# Side-chain changes in a minibinder against a Gordonia anti-sigma factor

A proline at the center of three in a row marked the binding site on this target, an anti-sigma factor from Gordonia. It lay in a loop between helical stretches, and the starting design, a three-helix minibinder of 78 residues, met both loop and helices. All structures and binding outcomes here were computed, not measured.

Target sequence: MNPLPEPPYSADLLADYDAGVLSPEVSAHLRSHLNDDARAQRILAALAATRAELASTPPPLQEVPAAVAERLQHLVEGLGNTSA

Starting design: SSEEKKEAIIAGGKLALQYLAYKSMDKLSEEEEKHFKKTEKILIFIAKPITKELGSPEEGLSVAVNYFILIISNVLNQ

Each round changed the binder and was judged against the working design, the best variant up to that point.

## Round 1: E31->D

Binder E31, in helix 2, had no lasting contact with the target. Predicted binding was unchanged with aspartate, and E31 stayed. The shorter acid found no steady partner either, which probably explained the tolerance.

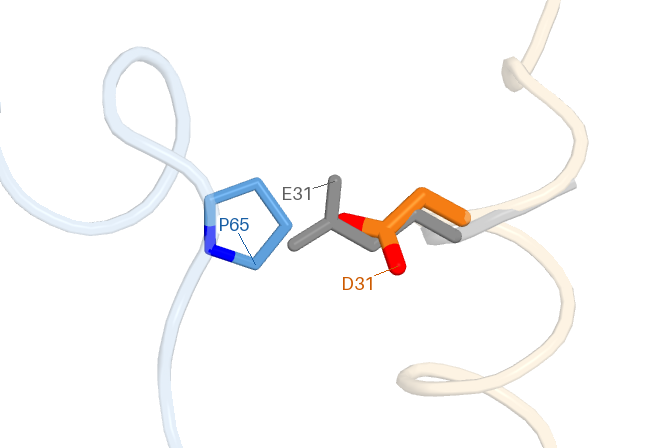
E31->D near target P65, with the old side chain in gray, the new one in orange and the target in blue. These views use one predicted model apiece and draw its polar contacts as dashes; the text follows the consensus of the predictions, so the two can differ.

## Round 2: I46->T + L70->F

Binder I46, in helix 2, rested against target E53, L54 and P59, while L70, in helix 3, met target D16, A19 and V21. The pair underperformed in silico and was dropped. The variant could not be placed reliably on the target, so contacts offered no explanation and neither change could be blamed alone.

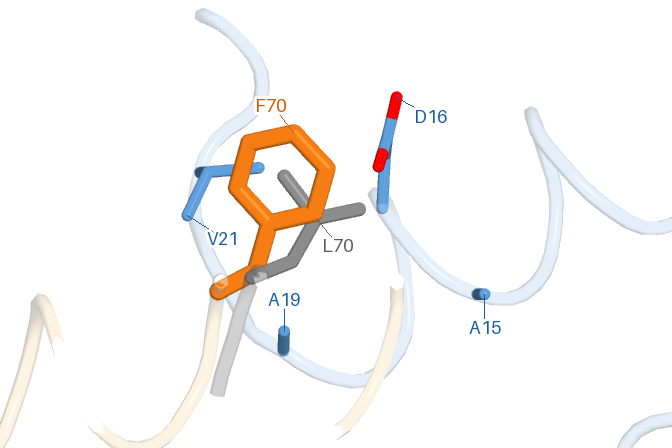
L70->F beside target A15, D16, A19 and V21.

## Round 3: K5->E + I46->Y

Binder K5, in helix 1, had no steady partner, and I46 lay against target E53, L54 and P59. Predicted binding was much stronger, and both changes entered the working design.

Y46 kept the isoleucine's partners, hydrogen-bonded to the backbone of target T57 and used its own backbone to bond with target T50. E5 only grazed target R51 and A55. Tyrosine plausibly suited this junction of helix and loop by combining a broad ring with a polar tip, although this round alone could not divide the credit.

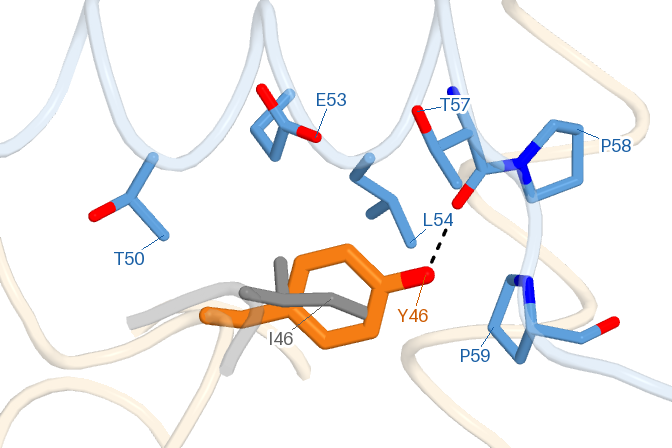
I46->Y among target T50, E53, L54, T57, P58 and P59.

## Round 4: H35->N

Binder H35, in helix 2, lay along target loop residues Q62, V64 and P65. Asparagine left predicted binding about the same and was not adopted. N35 only brushed target E63 and P65, suggesting that the histidine's closer fit contributed little.

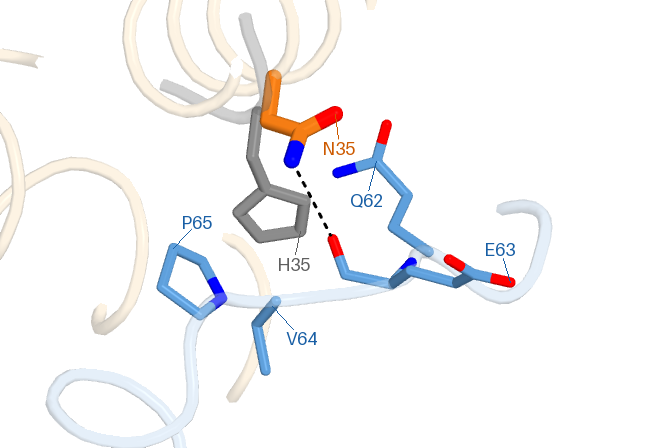
H35->N alongside target Q62, E63, V64 and P65.

## Round 5: L76->T

Near the end of helix 3, binder L76 lightly touched target V76, L79 and G80. The threonine variant was predicted to bind more weakly, so leucine stayed. T76 held no steady contact, and binder K14 and L17 lost touch with target L72 and V76, respectively. Threonine is shorter and less suited to a helix, and may have loosened this end of the interface.

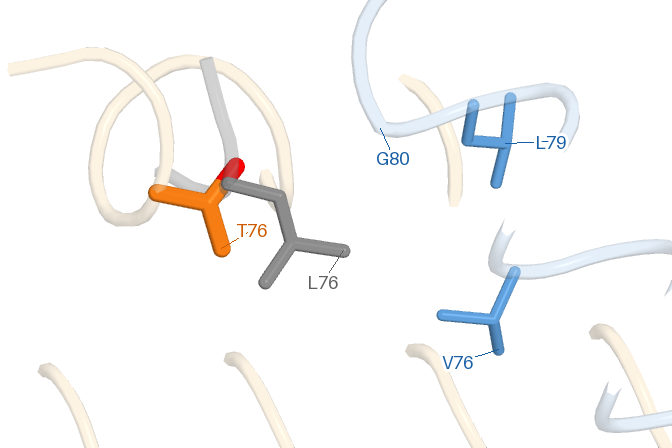
L76->T with target V76, L79 and G80.

## Round 6: Y22->F

Binder Y22, in helix 1, leaned on target V68. Removing its hydroxyl made no appreciable difference to predicted binding, and tyrosine was retained. F22 still met target V68 and also reached P65, so the ring appeared sufficient for this nonpolar patch.

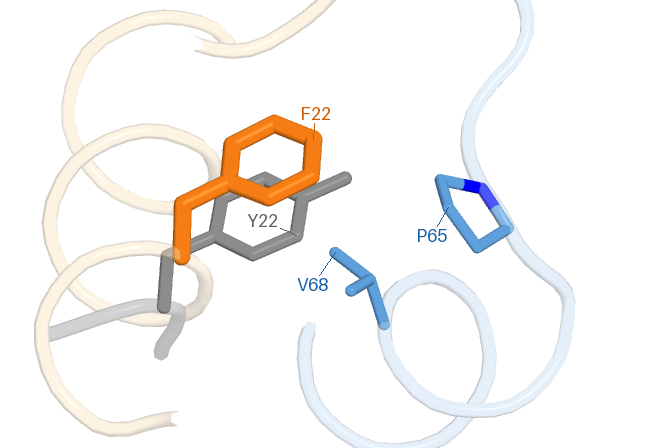
Y22->F next to target P65 and V68.

## Round 7: Y46->I

Binder Y46 contacted target E53, L54 and P59 and formed hydrogen bonds with T50 and T57. With isoleucine restored and E5 still present, predicted binding was much weaker, and Y46 stayed.

I46 touched target E53 and L54 but lacked the hydrogen bonds and the P59 contact. This comparison isolated the tyrosine as a major contributor in round 3, probably because it spanned the target's helix and the adjoining loop.

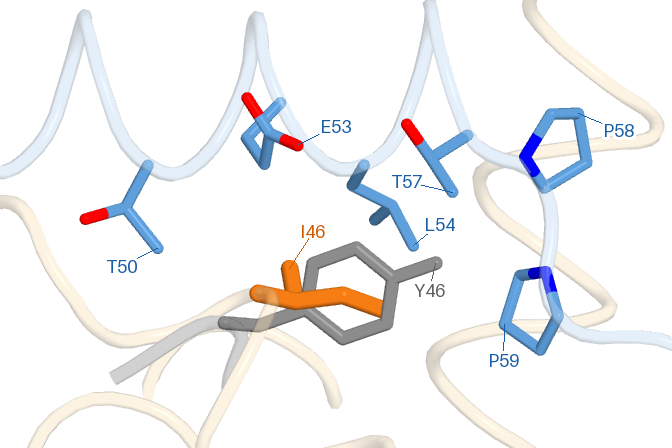
Y46->I among target T50, E53, L54, T57, P58 and P59.

## Round 8: I72->F

Binder I72, in helix 3, only just reached target L79. The phenylalanine variant was predicted to bind much more tightly and became the working design. F72 settled against target V76 and L79, and binder L76 also gained firmer contact with L79. The larger ring likely covered a hydrophobic face of the target's last helix that isoleucine had left mostly open.

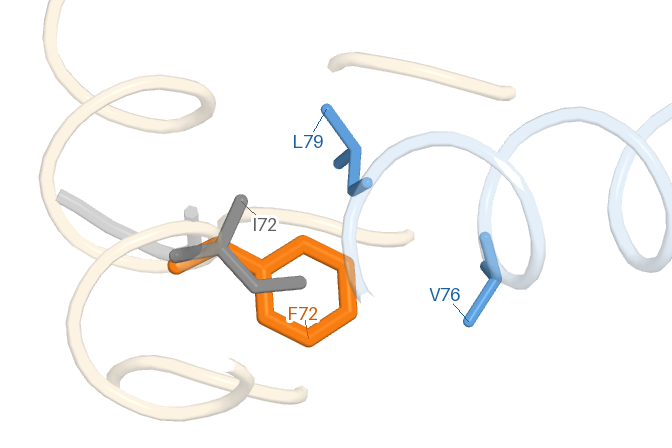
I72->F facing target V76 and L79.

## Round 9: E32->D + F68->H

Binder E32, in helix 2, touched target P65, and F68, in helix 3, sat against target T50 and L54. Together the changes sharply reduced predicted binding, and neither was kept.

D32 still met target P65, whereas H68 kept L54 but lost T50. Binder L17, M25 and E31 also lost contacts. A smaller, more polar ring may have fitted poorly beside the target's leucine, but neither change was tested separately.

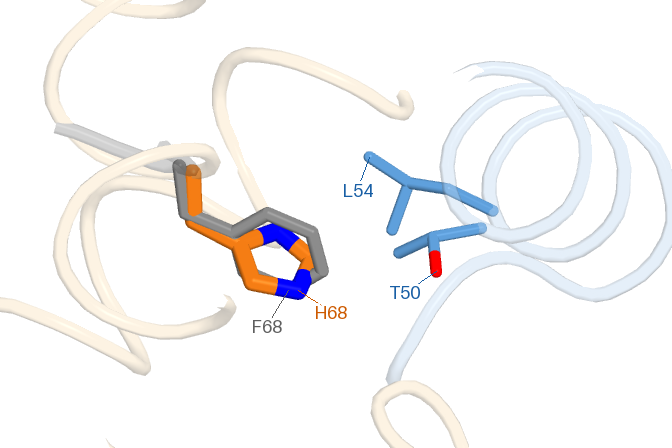
F68->H beside target T50 and L54.

## Round 10: L70->K

Binder L70 lay across target A15, D16, A19 and V21. Predicted binding held level with lysine, and leucine remained. K70 formed a salt bridge with target D16 and still touched V21, but lost both alanines. The charge pair may have roughly offset the missing nonpolar contact.

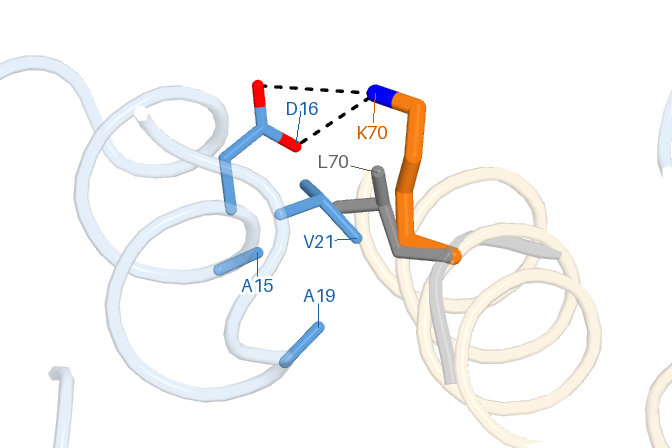
L70->K with target A15, D16, A19 and V21.

## Round 11: Y46->S

Binder Y46 stretched from target T50, E53 and L54 to T57 and P59 in the loop. Serine underperformed in silico by a wide margin and was discarded. S46 merely skimmed target T50, E53 and L54. A hydroxyl on so short a side chain apparently could not replace tyrosine's bulk and reach.

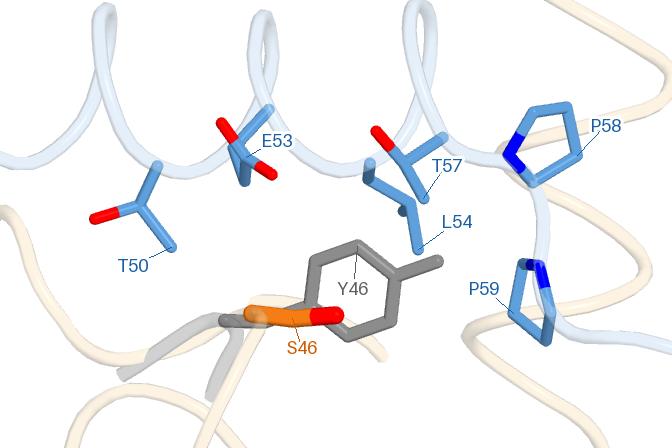
Y46->S among target T50, E53, L54, T57, P58 and P59.

## Round 12: L76->P

Binder L76 now rested on target L79 and G80. Predicted binding was reduced with proline, and the working design stood. P76 had no steady partner, and binder F72 lost target V76. Proline may have distorted the helix, though loss of the leucine's contacts could account for both this result and the one with threonine.

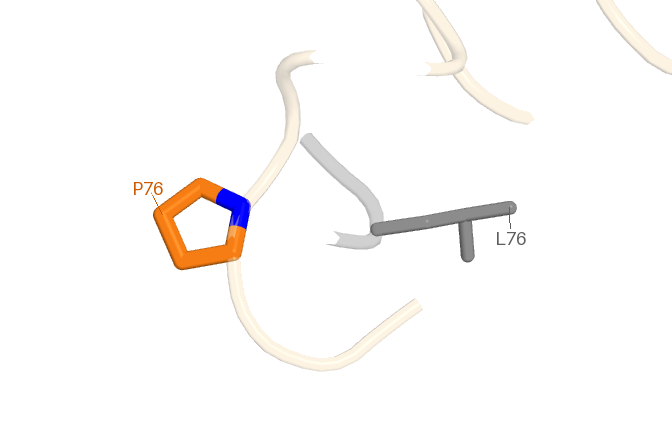
L76->P, with the old binder laid onto the new pose and no target residue near enough to draw.

## Round 13: F72->I + N74->F

In helix 3, binder F72 covered target V76 and L79, and N74 hydrogen-bonded to the backbone of target A19. This variant was predicted to bind far more weakly and was set aside.

I72 made only glancing contact with target L79, as did F74 with A19, and the hydrogen bond was gone. Round 8 suggested that losing F72 explained much of the decline, leaving the separate cost of replacing N74 unknown.

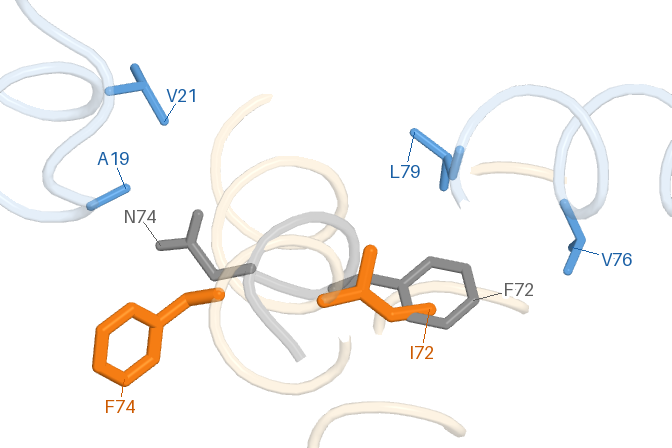
F72->I + N74->F with target A19, V21, V76 and L79.

## Round 14: A21->I

Binder A21, in helix 1, touched only target R71. Isoleucine improved predicted binding and was carried forward. I21 fitted among target V68, R71, L72 and L75, which line one face of the last helix. Filling this largely nonpolar surface seemingly outweighed the loss of the hydrogen bond from binder S24 to target R71 and of binder L17's contacts with target V76 and L79.

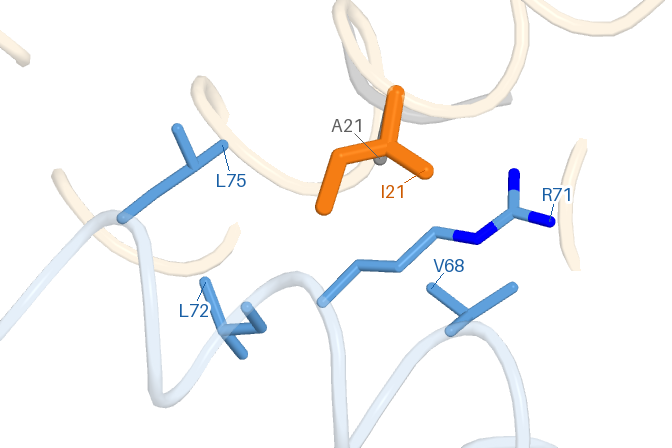
A21->I facing target V68, R71, L72 and L75.

## Round 15: I9->W

Binder I9, in helix 1, was in marginal contact with target R51 and L54. Predicted binding was essentially unchanged, so tryptophan was not taken up. W9 pressed against target L54, but binder A8 lost that same partner and E5 lost a salt bridge with target R51. The extra bulk seemed only to trade one interaction for another.

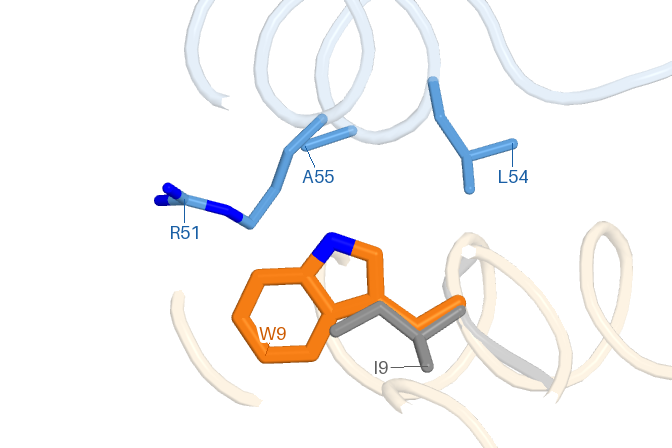
I9->W near target R51, L54 and A55.

## Round 16: F72->D

The ring of binder F72 lay over target V76 and L79. Predicted binding was weaker with aspartate, and F72 stayed. D72 kept target L79 but missed V76, although binder L17 regained both. Like isoleucine, aspartate probably lacked the reach to cover this patch, and its charge was an unlikely match for a nonpolar surface.

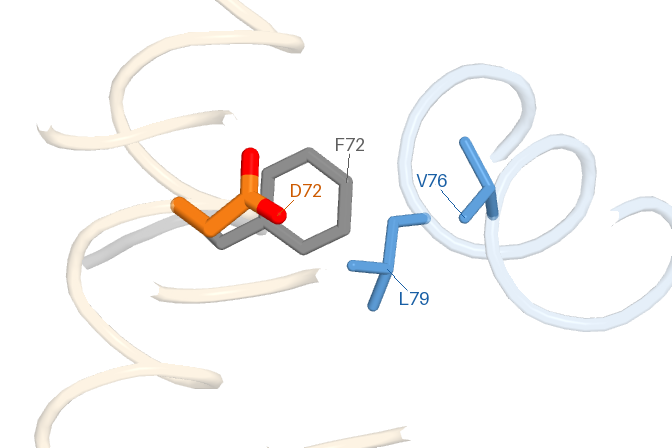
F72->D beside target V76 and L79.

## Round 17: F45->N + S73->Y

Binder F45, in helix 2, contacted target E53, while S73, in helix 3, grazed target L79. The pair matched the working design in silico and was not adopted. N45 had no lasting contact, whereas Y73 lay against target L79 and T82. A loss and a gain may have cancelled, or both changes may have mattered little.

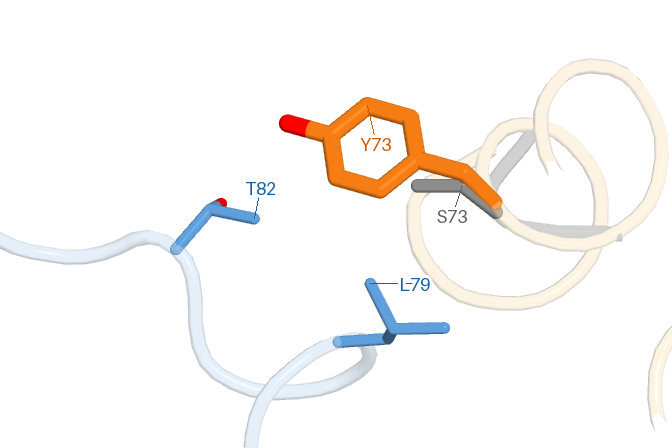
S73->Y next to target L79 and T82.

## Round 18: K14->A

Binder K14, in helix 1, rested against target L72. Trimming it to alanine left predicted binding about where it was, and lysine was retained. A14 scarcely reached L72, implying that the lysine's contact was dispensable.

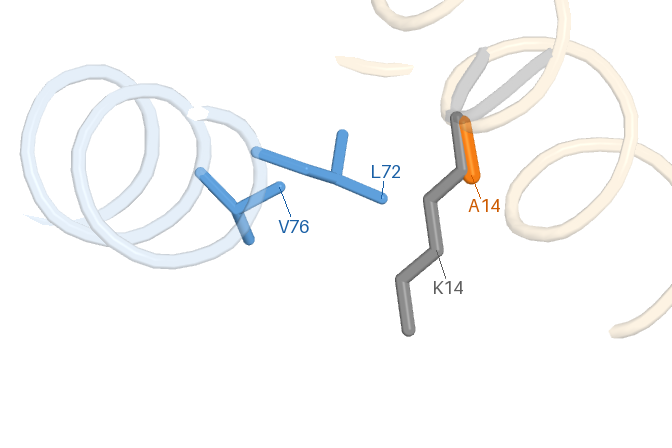
K14->A near target L72 and V76.

## Round 19: I21->T + F68->Y

Binder I21 met target V68, R71, L72 and L75, and F68 met target T50 and L54. The variant was predicted to bind more weakly, and both changes were dropped.

T21 kept only target R71, as alanine had. Y68 preserved the ring's contacts and added hydrogen bonds to the side chain and backbone of target T50. Lost hydrophobic coverage at binder position 21 was a plausible cause, but the tyrosine's own effect was not isolated.

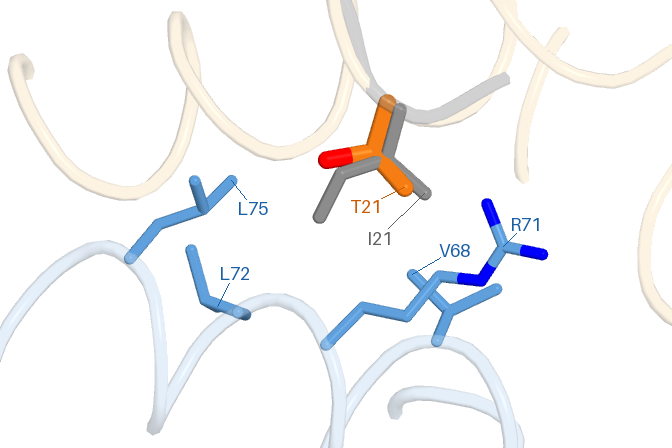
I21->T facing target V68, R71, L72 and L75.

## The final design: K5->E + A21->I + I46->Y + I72->F

The best design overall came from round 14 and also carried the changes of rounds 3 and 8. It was predicted to bind much more tightly than the start, with a confidently modelled interface.

Final design: SSEEEKEAIIAGGKLALQYLIYKSMDKLSEEEEKHFKKTEKILIFYAKPITKELGSPEEGLSVAVNYFILIFSNVLNQ

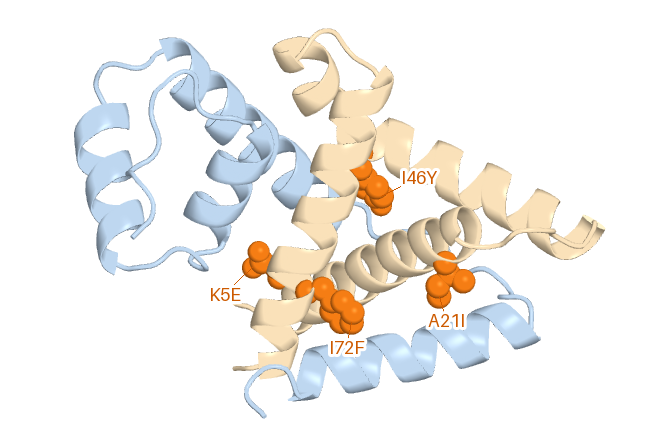
The whole final complex, with the target in pale blue, the binder in pale orange and the side chains that differ from the start as orange spheres.

## What the predictions favored

The predictions favored large side chains matched to two regions of the target. Where the helix bearing target T50 and L54 ran into the proline-rich loop, binder position 46 did best with tyrosine, whose ring and hydroxyl could supply both packing and a bond to the backbone of target T57. Along the target's last helix, hydrophobic coverage was preferred: isoleucine at binder position 21 against target V68, L72 and L75, phenylalanine at 72 against target V76 and L79, and leucine at 76 against target L79 and G80.

The modelled interface also held binder F68 against target T50 and L54, and binder N74 bonded to target A19. Both were replaced only within pairs that underperformed, so keeping them was the cautious choice. The hydrogen bond from binder Y67 to target D18 and the salt bridge from binder E53 to target R42 went untested, and binder E5 was never changed on its own. Binder positions 9, 14, 22, 31, 35 and 70 each tolerated a substitution without predicted gain, even when it added a salt bridge.

The predictions argued against isoleucine or serine at binder position 46, isoleucine or aspartate at 72, threonine or proline at 76, and a side chain as small as alanine at 21.